The target is large ribosomal subunit protein bL21.

Target sequence: MYALVEIKGKQYKAEKGALLTVDRLDTPEGQELEFDSVLLTSDGEKVSVGTPYVDGVKVKVSVEGEEKGDKVTIFKFKKRKAYRKRQGHRQKYSSIRVTDIIGA

Starting nanobody, numbered sequentially along the chain: QVQLVETGGGLVQPGGSLRLSCTASGFTSSNYYDNWVRQAPGKGLEWLSLITDDGTIISYADSVKGRFTISRDNAKNTLYLQMNSLQPDDTAVYFCARYDISSDSPSGQVELHWGQGTQVTVSS

A model of the two together, with the target as the first chain:
């Protein structure tokens, strides 16, 4: 059993016990969230597809932590003078654990 | 750059048949679901059929079961929808859509891609 869930404009494969890395959520570590933005569910025999979302299905997750992605170096070279280093833009993410898929 | 392109739409009489094609390009995915979805005038999206990349799971909405057949030709990167016994209420824009569920995504992220749609009109 798994669901495809939309979180902050991106889509994820959610199955019980899966660890997802999503754009940073404001929810503190140890707290739970529910997402009802479920695009599709599959039990291995039947697939239910939403238009856009499958009614009555929710994905429960637990926030396990925050991660930082690799630094992106955009303006690494400034040949004429030293600037305060503002390179290394770092995308922040939340690690969330799928704890249950309800209504599927 | 990934792309899905539908072709094969047109005007057909009630009881007639059409075959839609959806050609995929630029994808590097190894695991995905391909879908047909339609939108009738003034209505929401209606999912019609799904096939896995290896063809082992095929599913149909009740509204089209027995009349529509989904298939694929992986050598041509092409998804098909054979539509038989068409009726006026099958009139819609038909889209193909791909859920890319490759297991090599470290974030668990999947991608959803849509084609531009092709018009099917069933009218006498």
């Amino acid at each position: 059993m798994y669901a495809l869930v939309e979180i902050k404009g991106k889509q994820y494969k959610a199955e019980k016990g899966a660890l997802l890395t999503v754009d940073r959520l404001d929810t503190p570590e140890g707290q739970e969230l529910e997402f009802d933005s479920v695009l599709l569910t599959s039990d291995g025999e039947k697939v239910s597809v939403g238009t856009p979302y499958v009614d009555g299905v929710k994905v429960k997750v637990s926030v396990e932590g925050e991660e930082k992605g690799d630094k992106v170096t955009i303006f690494k070279f400034k040949k004429r003078k030293a600037y305060r280093k503002r390179q290394g833009h770092r995308q922040k993410y939340s690690s969330i654990r799928v704890t249950d898929i309800i209504g599927a | 750059q990934v792309q899905l392109v539908e072709t094969g739409g047109g005007l057909v009489q009630p009881g007639g048949s059409l075959r839609l094609s959806c050609t995929a390009s630029g994808f590097t995915s190894s695991n995905y679901y391909d879908n047909w979805v339609r939108q009738a005038p003034g209505k929401g999206l209606e999912w019609l059929s799904l096939i896995t990349d290896d063809g082992t799971i095929i599913s149909y909405a009740d509204s089209v079961k027995g009349r529509f057949t989904i298939s694929r030709d992986n050598a041509k990167n092409t998804l098909y929808l054979q539509m038989n016994s068409l009726q006026p209420d099958d009139t819609a824009v038909y889209f193909c859509a791909r859920y890319d569920i490759s297991s090599d995504s470290p974030s668990g992220q999947v991608e959803l891609h849509w084609g531009q749609g092709t018009q099917v009109t069933v009218s006498s």

None of these binders has been made or assayed; all structures and binding outcomes are computed.

The first mutant is Y33->V + I101->L. The binder's Y33, in CDR1, hydrogen-bonds to target Y2 and lies against Y2 and L40, while I101, in CDR3, touches target L4. The predicted effect on binding is unfavorable, and the starting design remains the parent sequence. No reliable pose emerges, and we cannot divide the blame between the swaps.

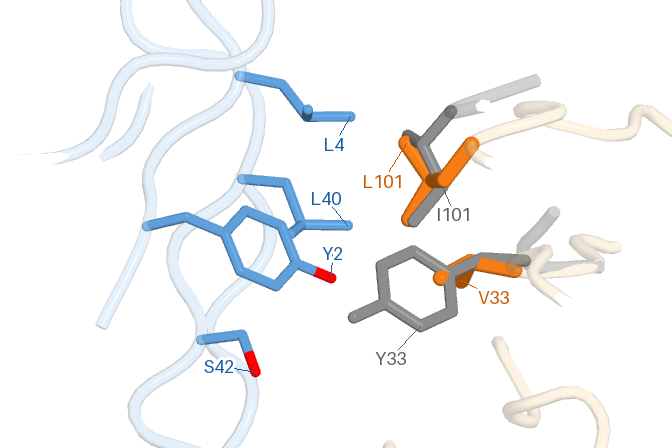
Y33->V + I101->L, with old side chains in gray, new ones in orange, and target Y2, L4, L40 and S42 in blue. Here and below, any dashes link polar atoms that lie close in one sampled model; the text counts only contacts that most of the models share.

I101->F puts an aromatic ring in place of the side chain touching target L4. The change seems to do little for predicted binding and is set aside. F101 meets target Y2 instead, perhaps trading one hydrophobic contact for another.

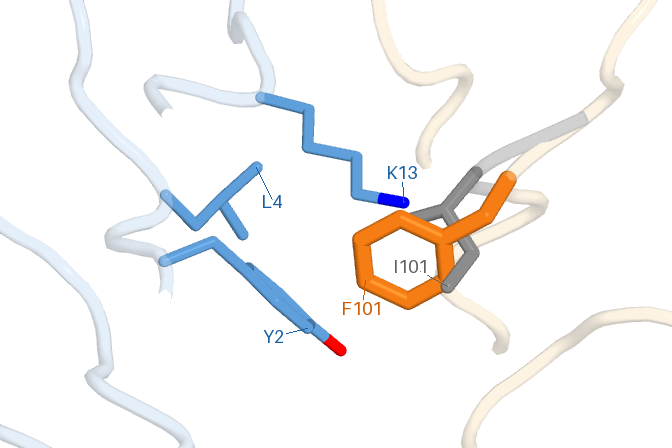
I101->F beside target Y2, L4 and K13.

In S59->Y + Y99->F, the CDR2 serine only grazes target V47, and the CDR3 tyrosine rests on target L4 and L40. Binding is predicted to be about unchanged, so the parent stays. Y59 reaches target V49 and F99 keeps both leucine contacts, suggesting that the hydroxyl at 99 is dispensable.

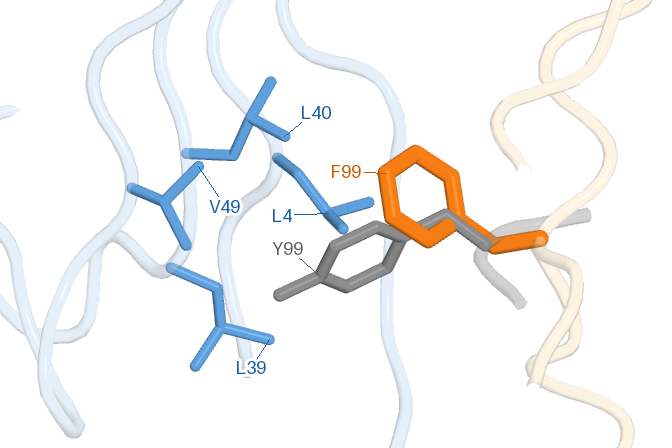
Y99->F with target L4, L39, L40 and V49.

Y99->L removes the ring that covers target L4 and L40. Built into the parent sequence, it roughly preserves computed binding and is not kept. L99 retains only target L4. Contacts gained elsewhere, including binder Y33 with target V47, may offset the losses.

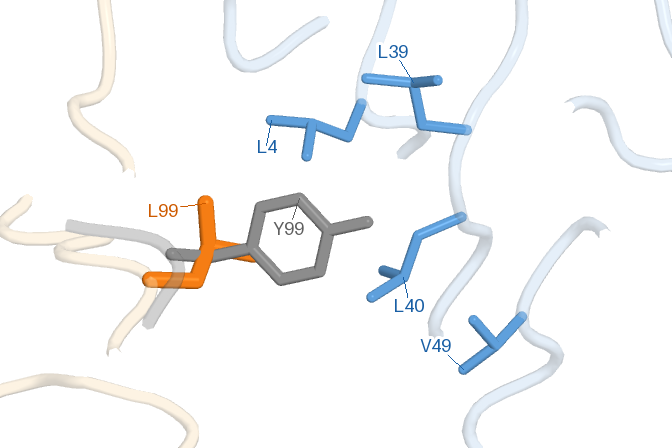
Y99->L with target L4, L39, L40 and V49.

Y99->W enlarges that same ring over target L4 and L40. Modelled in the complex, this mutant seems no different as a binder, and the parent stands. W99 holds both leucines and adds target V49, so there appears to be room for a bigger side chain.

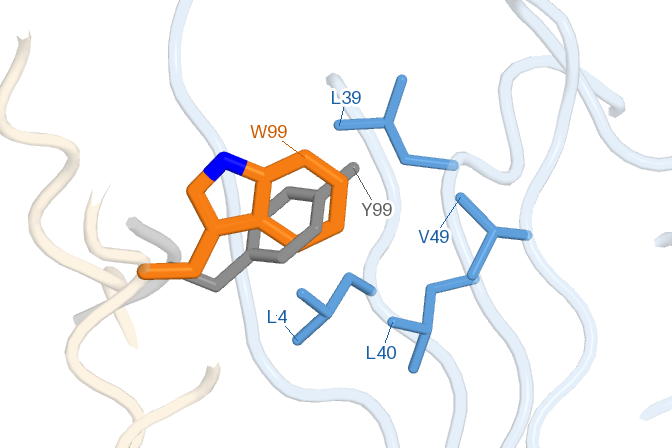
Y99->W with target L4, L39, L40 and V49.

Y33->A removes both the hydroxyl bonded to target Y2 and the ring against target Y2 and L40. Its predicted effect is unfavorable, and it is dropped. The binder cannot be placed with confidence; a methyl group is probably too small to cover this hydrophobic patch.

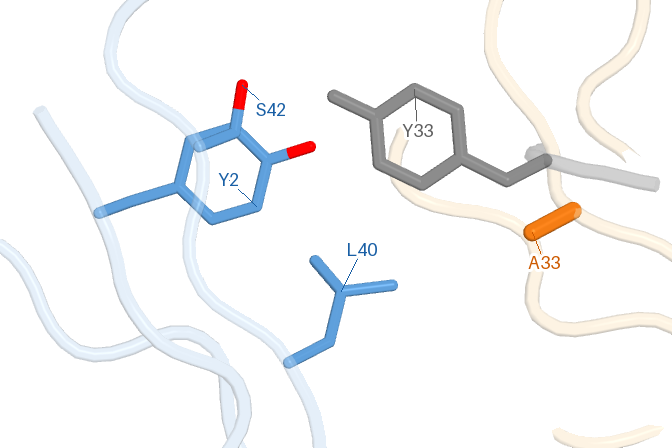
Y33->A near target Y2, L40 and S42.

Now consider T52->N + S107->T. T52, in CDR2, has no stable target contact, whereas S107, in CDR3, touches target T21 and shares a backbone hydrogen bond with it. The change seems to help predicted binding, and this mutant becomes the parent sequence. N52 still lacks a steady partner, T107 keeps the serine's interactions, and binder Y33 gains target V47. Threonine's branching may favor an extended backbone, but the contacts do not reveal which swap matters.

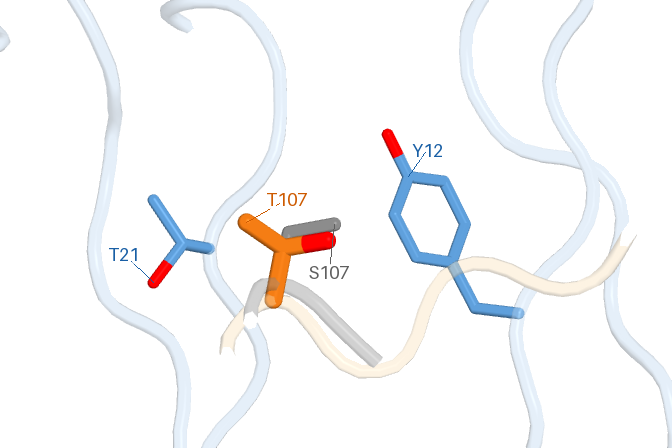
S107->T beside target Y12 and T21.

I101->L + Q109->R alters two CDR3 residues: I101, now touching target Y2 and L4, and Q109, which lies along target K10 and Y12. The prediction is for binding much like the parent's, and neither swap is retained. L101 contacts target Y2 and K13, and binder Y99 loses target L40. R109 keeps the glutamine's partners but brings a positive charge close to target K10, which could cancel any benefit.

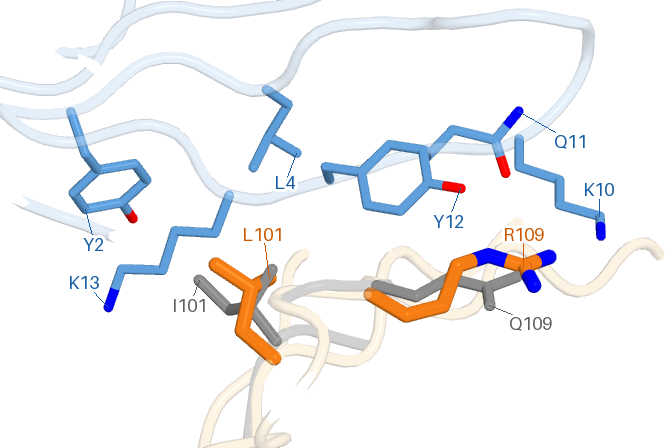
I101->L + Q109->R among target Y2, L4, K10, Q11, Y12 and K13.

Y33->L replaces a tyrosine that, in this parent, hydrogen-bonds to target Y2 and S42 and leans on target L40 and V47. Introduced into the parent sequence, it tightens predicted binding and is carried forward. L33 touches only target L40, while binder I101 gains a backbone hydrogen bond to target K13. The tyrosine's hydrogen bonds thus appear expendable. Leucine may supply the hydrophobic bulk that alanine lacks while letting CDR3 settle better.

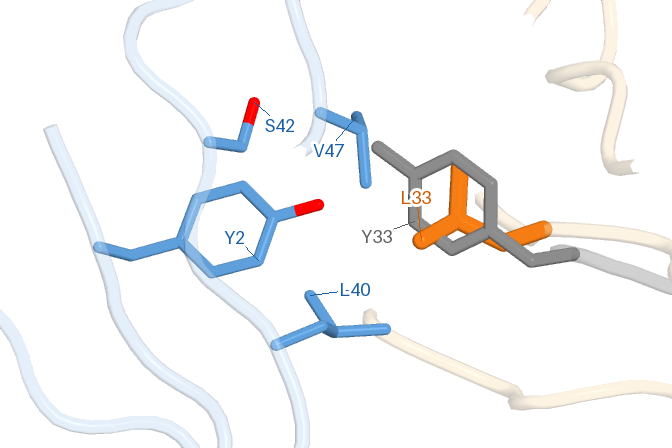
Y33->L near target Y2, L40, S42 and V47.

S59->G + V110->A shortens two side chains. S59 just brushes target V47, but V110, in CDR3, sits among target L4, Q11, Y12 and K13 and pairs its backbone with Q11. The modelled mutant appears to be a far weaker binder and is discarded. It has no dependable pose. Lost valine packing is the likelier cause, although glycine could also loosen CDR2.

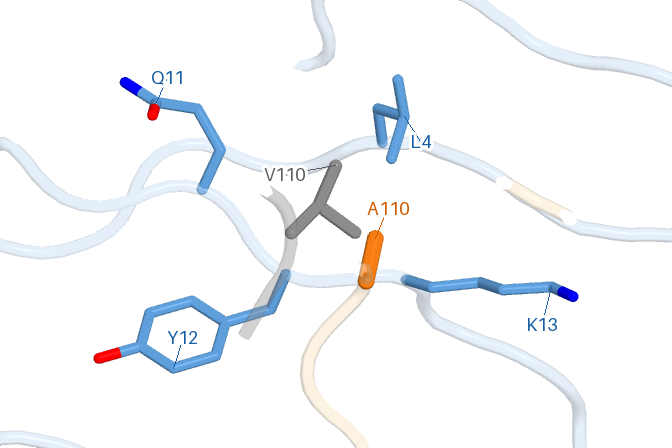
V110->A with target L4, Q11, Y12 and K13.

S103->N + V110->Q changes a CDR3 serine that hydrogen-bonds to target K13, along with the valine nestled against target L4 and Q11 through K13. The computed effect on binding is strongly unfavorable, so the parent stays. The pose is again uncertain. Polar glutamine may suit the valine's niche poorly, though disturbing the serine's bond could contribute.

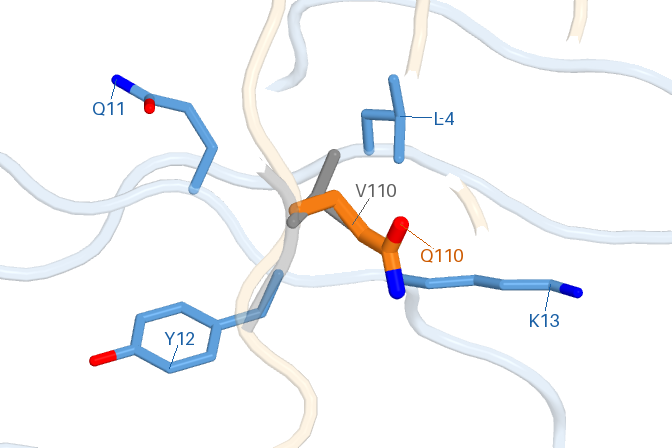
V110->Q with target L4, Q11, Y12 and K13.

In Y99->L + T107->Q, the tyrosine covers target L4 and L40, and the threonine pairs with target T21. The change seems to hurt predicted binding badly and is rejected. Q107 keeps the backbone bond and packing, but neither L99 nor binder L33 now touches target L40. Recall that Y99->L was tolerated alongside Y33. Losing both rings may leave target L40 uncovered, though losing the branched residue at 107 may matter too.

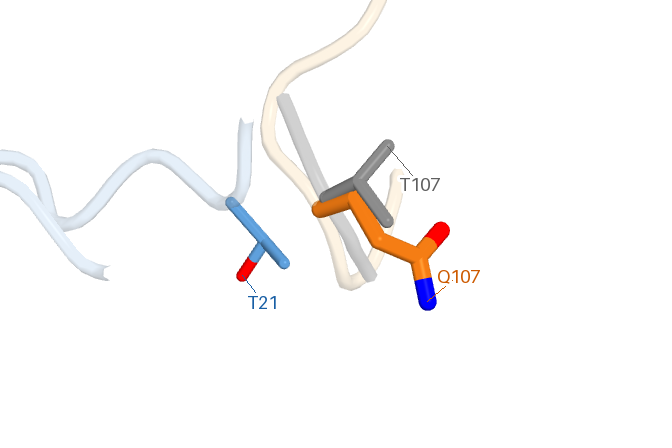
T107->Q beside target T21.

I101->A trims a residue that contacts target Y2 and L4 and makes a backbone hydrogen bond to target K13. Predicted binding is greatly weakened relative to the parent, which is retained. No trustworthy pose results, but this single swap suggests that position 101 needs a substantial hydrophobic side chain.

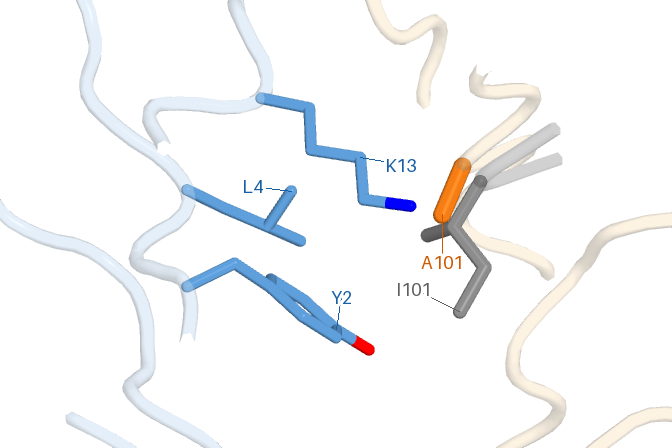
I101->A beside target Y2, L4 and K13.

Y99->W + I101->L changes two neighbors of target L4, with Y99 also touching target L40 and I101 also engaging target Y2 and K13. Built into the parent sequence, the pair tightens computed binding, and both swaps are kept. W99 now lies against target L4, Q11 and L39, and L101 against target Y2 and L4, while binder V110 loses target K13. Neither swap belonged to an improved mutant earlier, so the gain may depend on their fitting together or on the changed background, including L33.

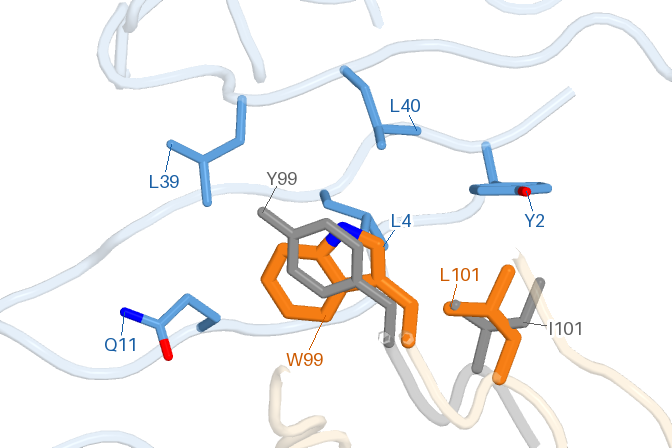
Y99->W + I101->L among target Y2, L4, Q11, L39 and L40.

T107->H + V110->M replaces two β-branched residues. T107 touches target T21, V110 touches target Q11 and Y12, and their backbones bond to T21 and Q11, respectively. Modelled with the target, this mutant looks much weaker and is dropped. No convincing pose is found. Larger side chains without β-branching may disrupt pairing with the target's strands, but neither swap is examined alone.

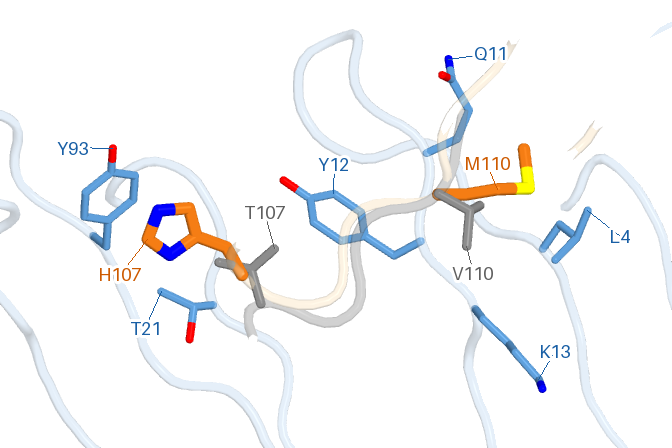
T107->H + V110->M among target L4, Q11, Y12, K13, T21 and Y93.

G108->K adds a side chain to the CDR3 glycine whose backbone bonds to that of target K13. The predicted effect is unfavorable, and glycine stays. K108 preserves the bond and even adds contact with target L20, so the contacts alone do not explain the loss. Backbone strain or positive charge near target K13 might.

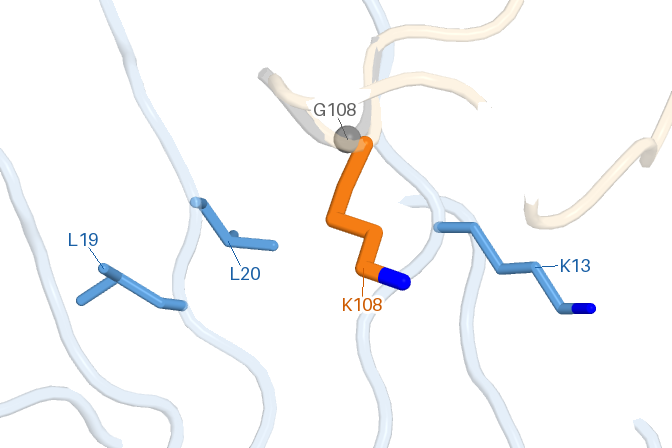
G108->K beside target K13, L19 and L20.

L101->F enlarges the leucine resting on target Y2 and L4. The change seems to hurt predicted binding severely and is not adopted. F101 keeps both partners and adds target K13, but binder W99 shifts from target Q11 and L39 to L40. Since phenylalanine was tolerated in the starting design, which has Y99, it plausibly crowds the larger tryptophan here.

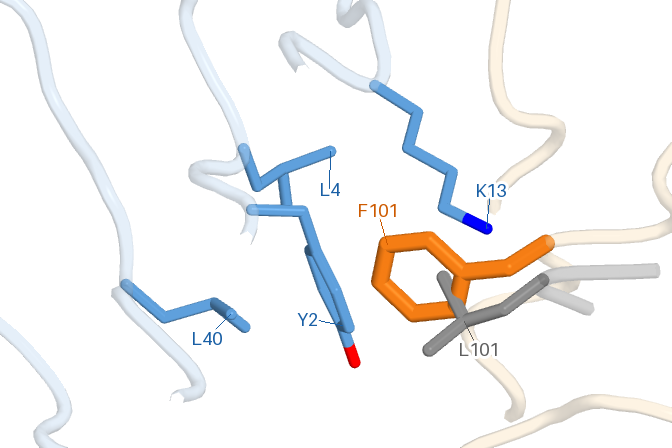
L101->F with target Y2, L4, K13 and L40.

In L33->F + I57->V, the leucine touches target L40, and the CDR2 isoleucine touches target E45 and V47. Binding is predicted to weaken, so the parent is kept. F33 adds target V47, V57 loses target E45, and nearby contacts rearrange: binder L50, W99 and L101 give up target V47, Q11 and L4, respectively, while some others form. Either swap could be unsettling the fit.

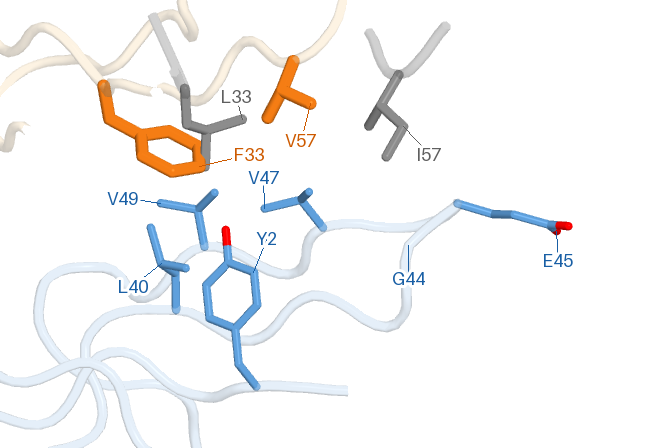
L33->F + I57->V among target Y2, L40, G44, E45, V47 and V49.

The best design overall carries Y33->L + T52->N + Y99->W + I101->L + S107->T. It is predicted to bind far better than the starting nanobody, with a confidently modelled interface.

Final sequence: QVQLVETGGGLVQPGGSLRLSCTASGFTSSNYLDNWVRQAPGKGLEWLSLINDDGTIISYADSVKGRFTISRDNAKNTLYLQMNSLQPDDTAVYFCARWDLSSDSPTGQVELHWGQGTQVTVSS

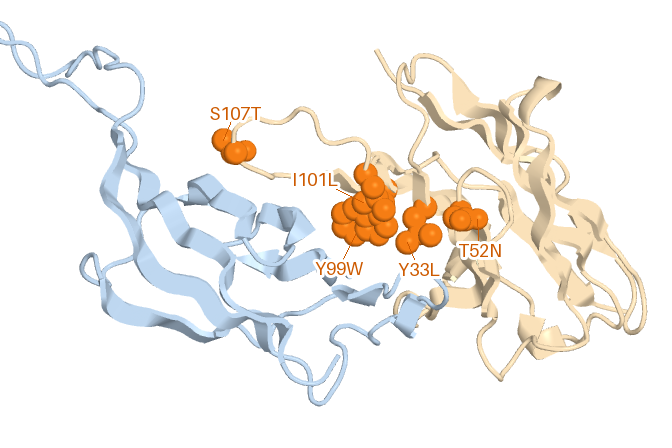
The whole final complex, with the target in pale blue, the binder in pale orange, and side chains that differ from the start as orange spheres.

For this target, the predictions favor a CDR3 whose backbone pairs with the target's strands, through binder positions 107, 108 and 110 bonding to target T21, K13 and Q11. The preferred residues are compact: threonine at 107, glycine at 108 and valine at 110, with Q109 lying along target K10 and Y12.

They also favor well-fitted hydrophobic cover for target Y2, L4, L39 and L40, supplied by leucine at binder position 33 and tryptophan at 99 together with leucine at 101. Binder W47, L50 and I57 extend that cover over target V47 and V49. The predictions argue against alanine at 33 or 101, lysine at 108, and phenylalanine at 101 beside W99. Replacing V110 also looks risky, since every mutant that does so fares far worse, although each carries a second swap.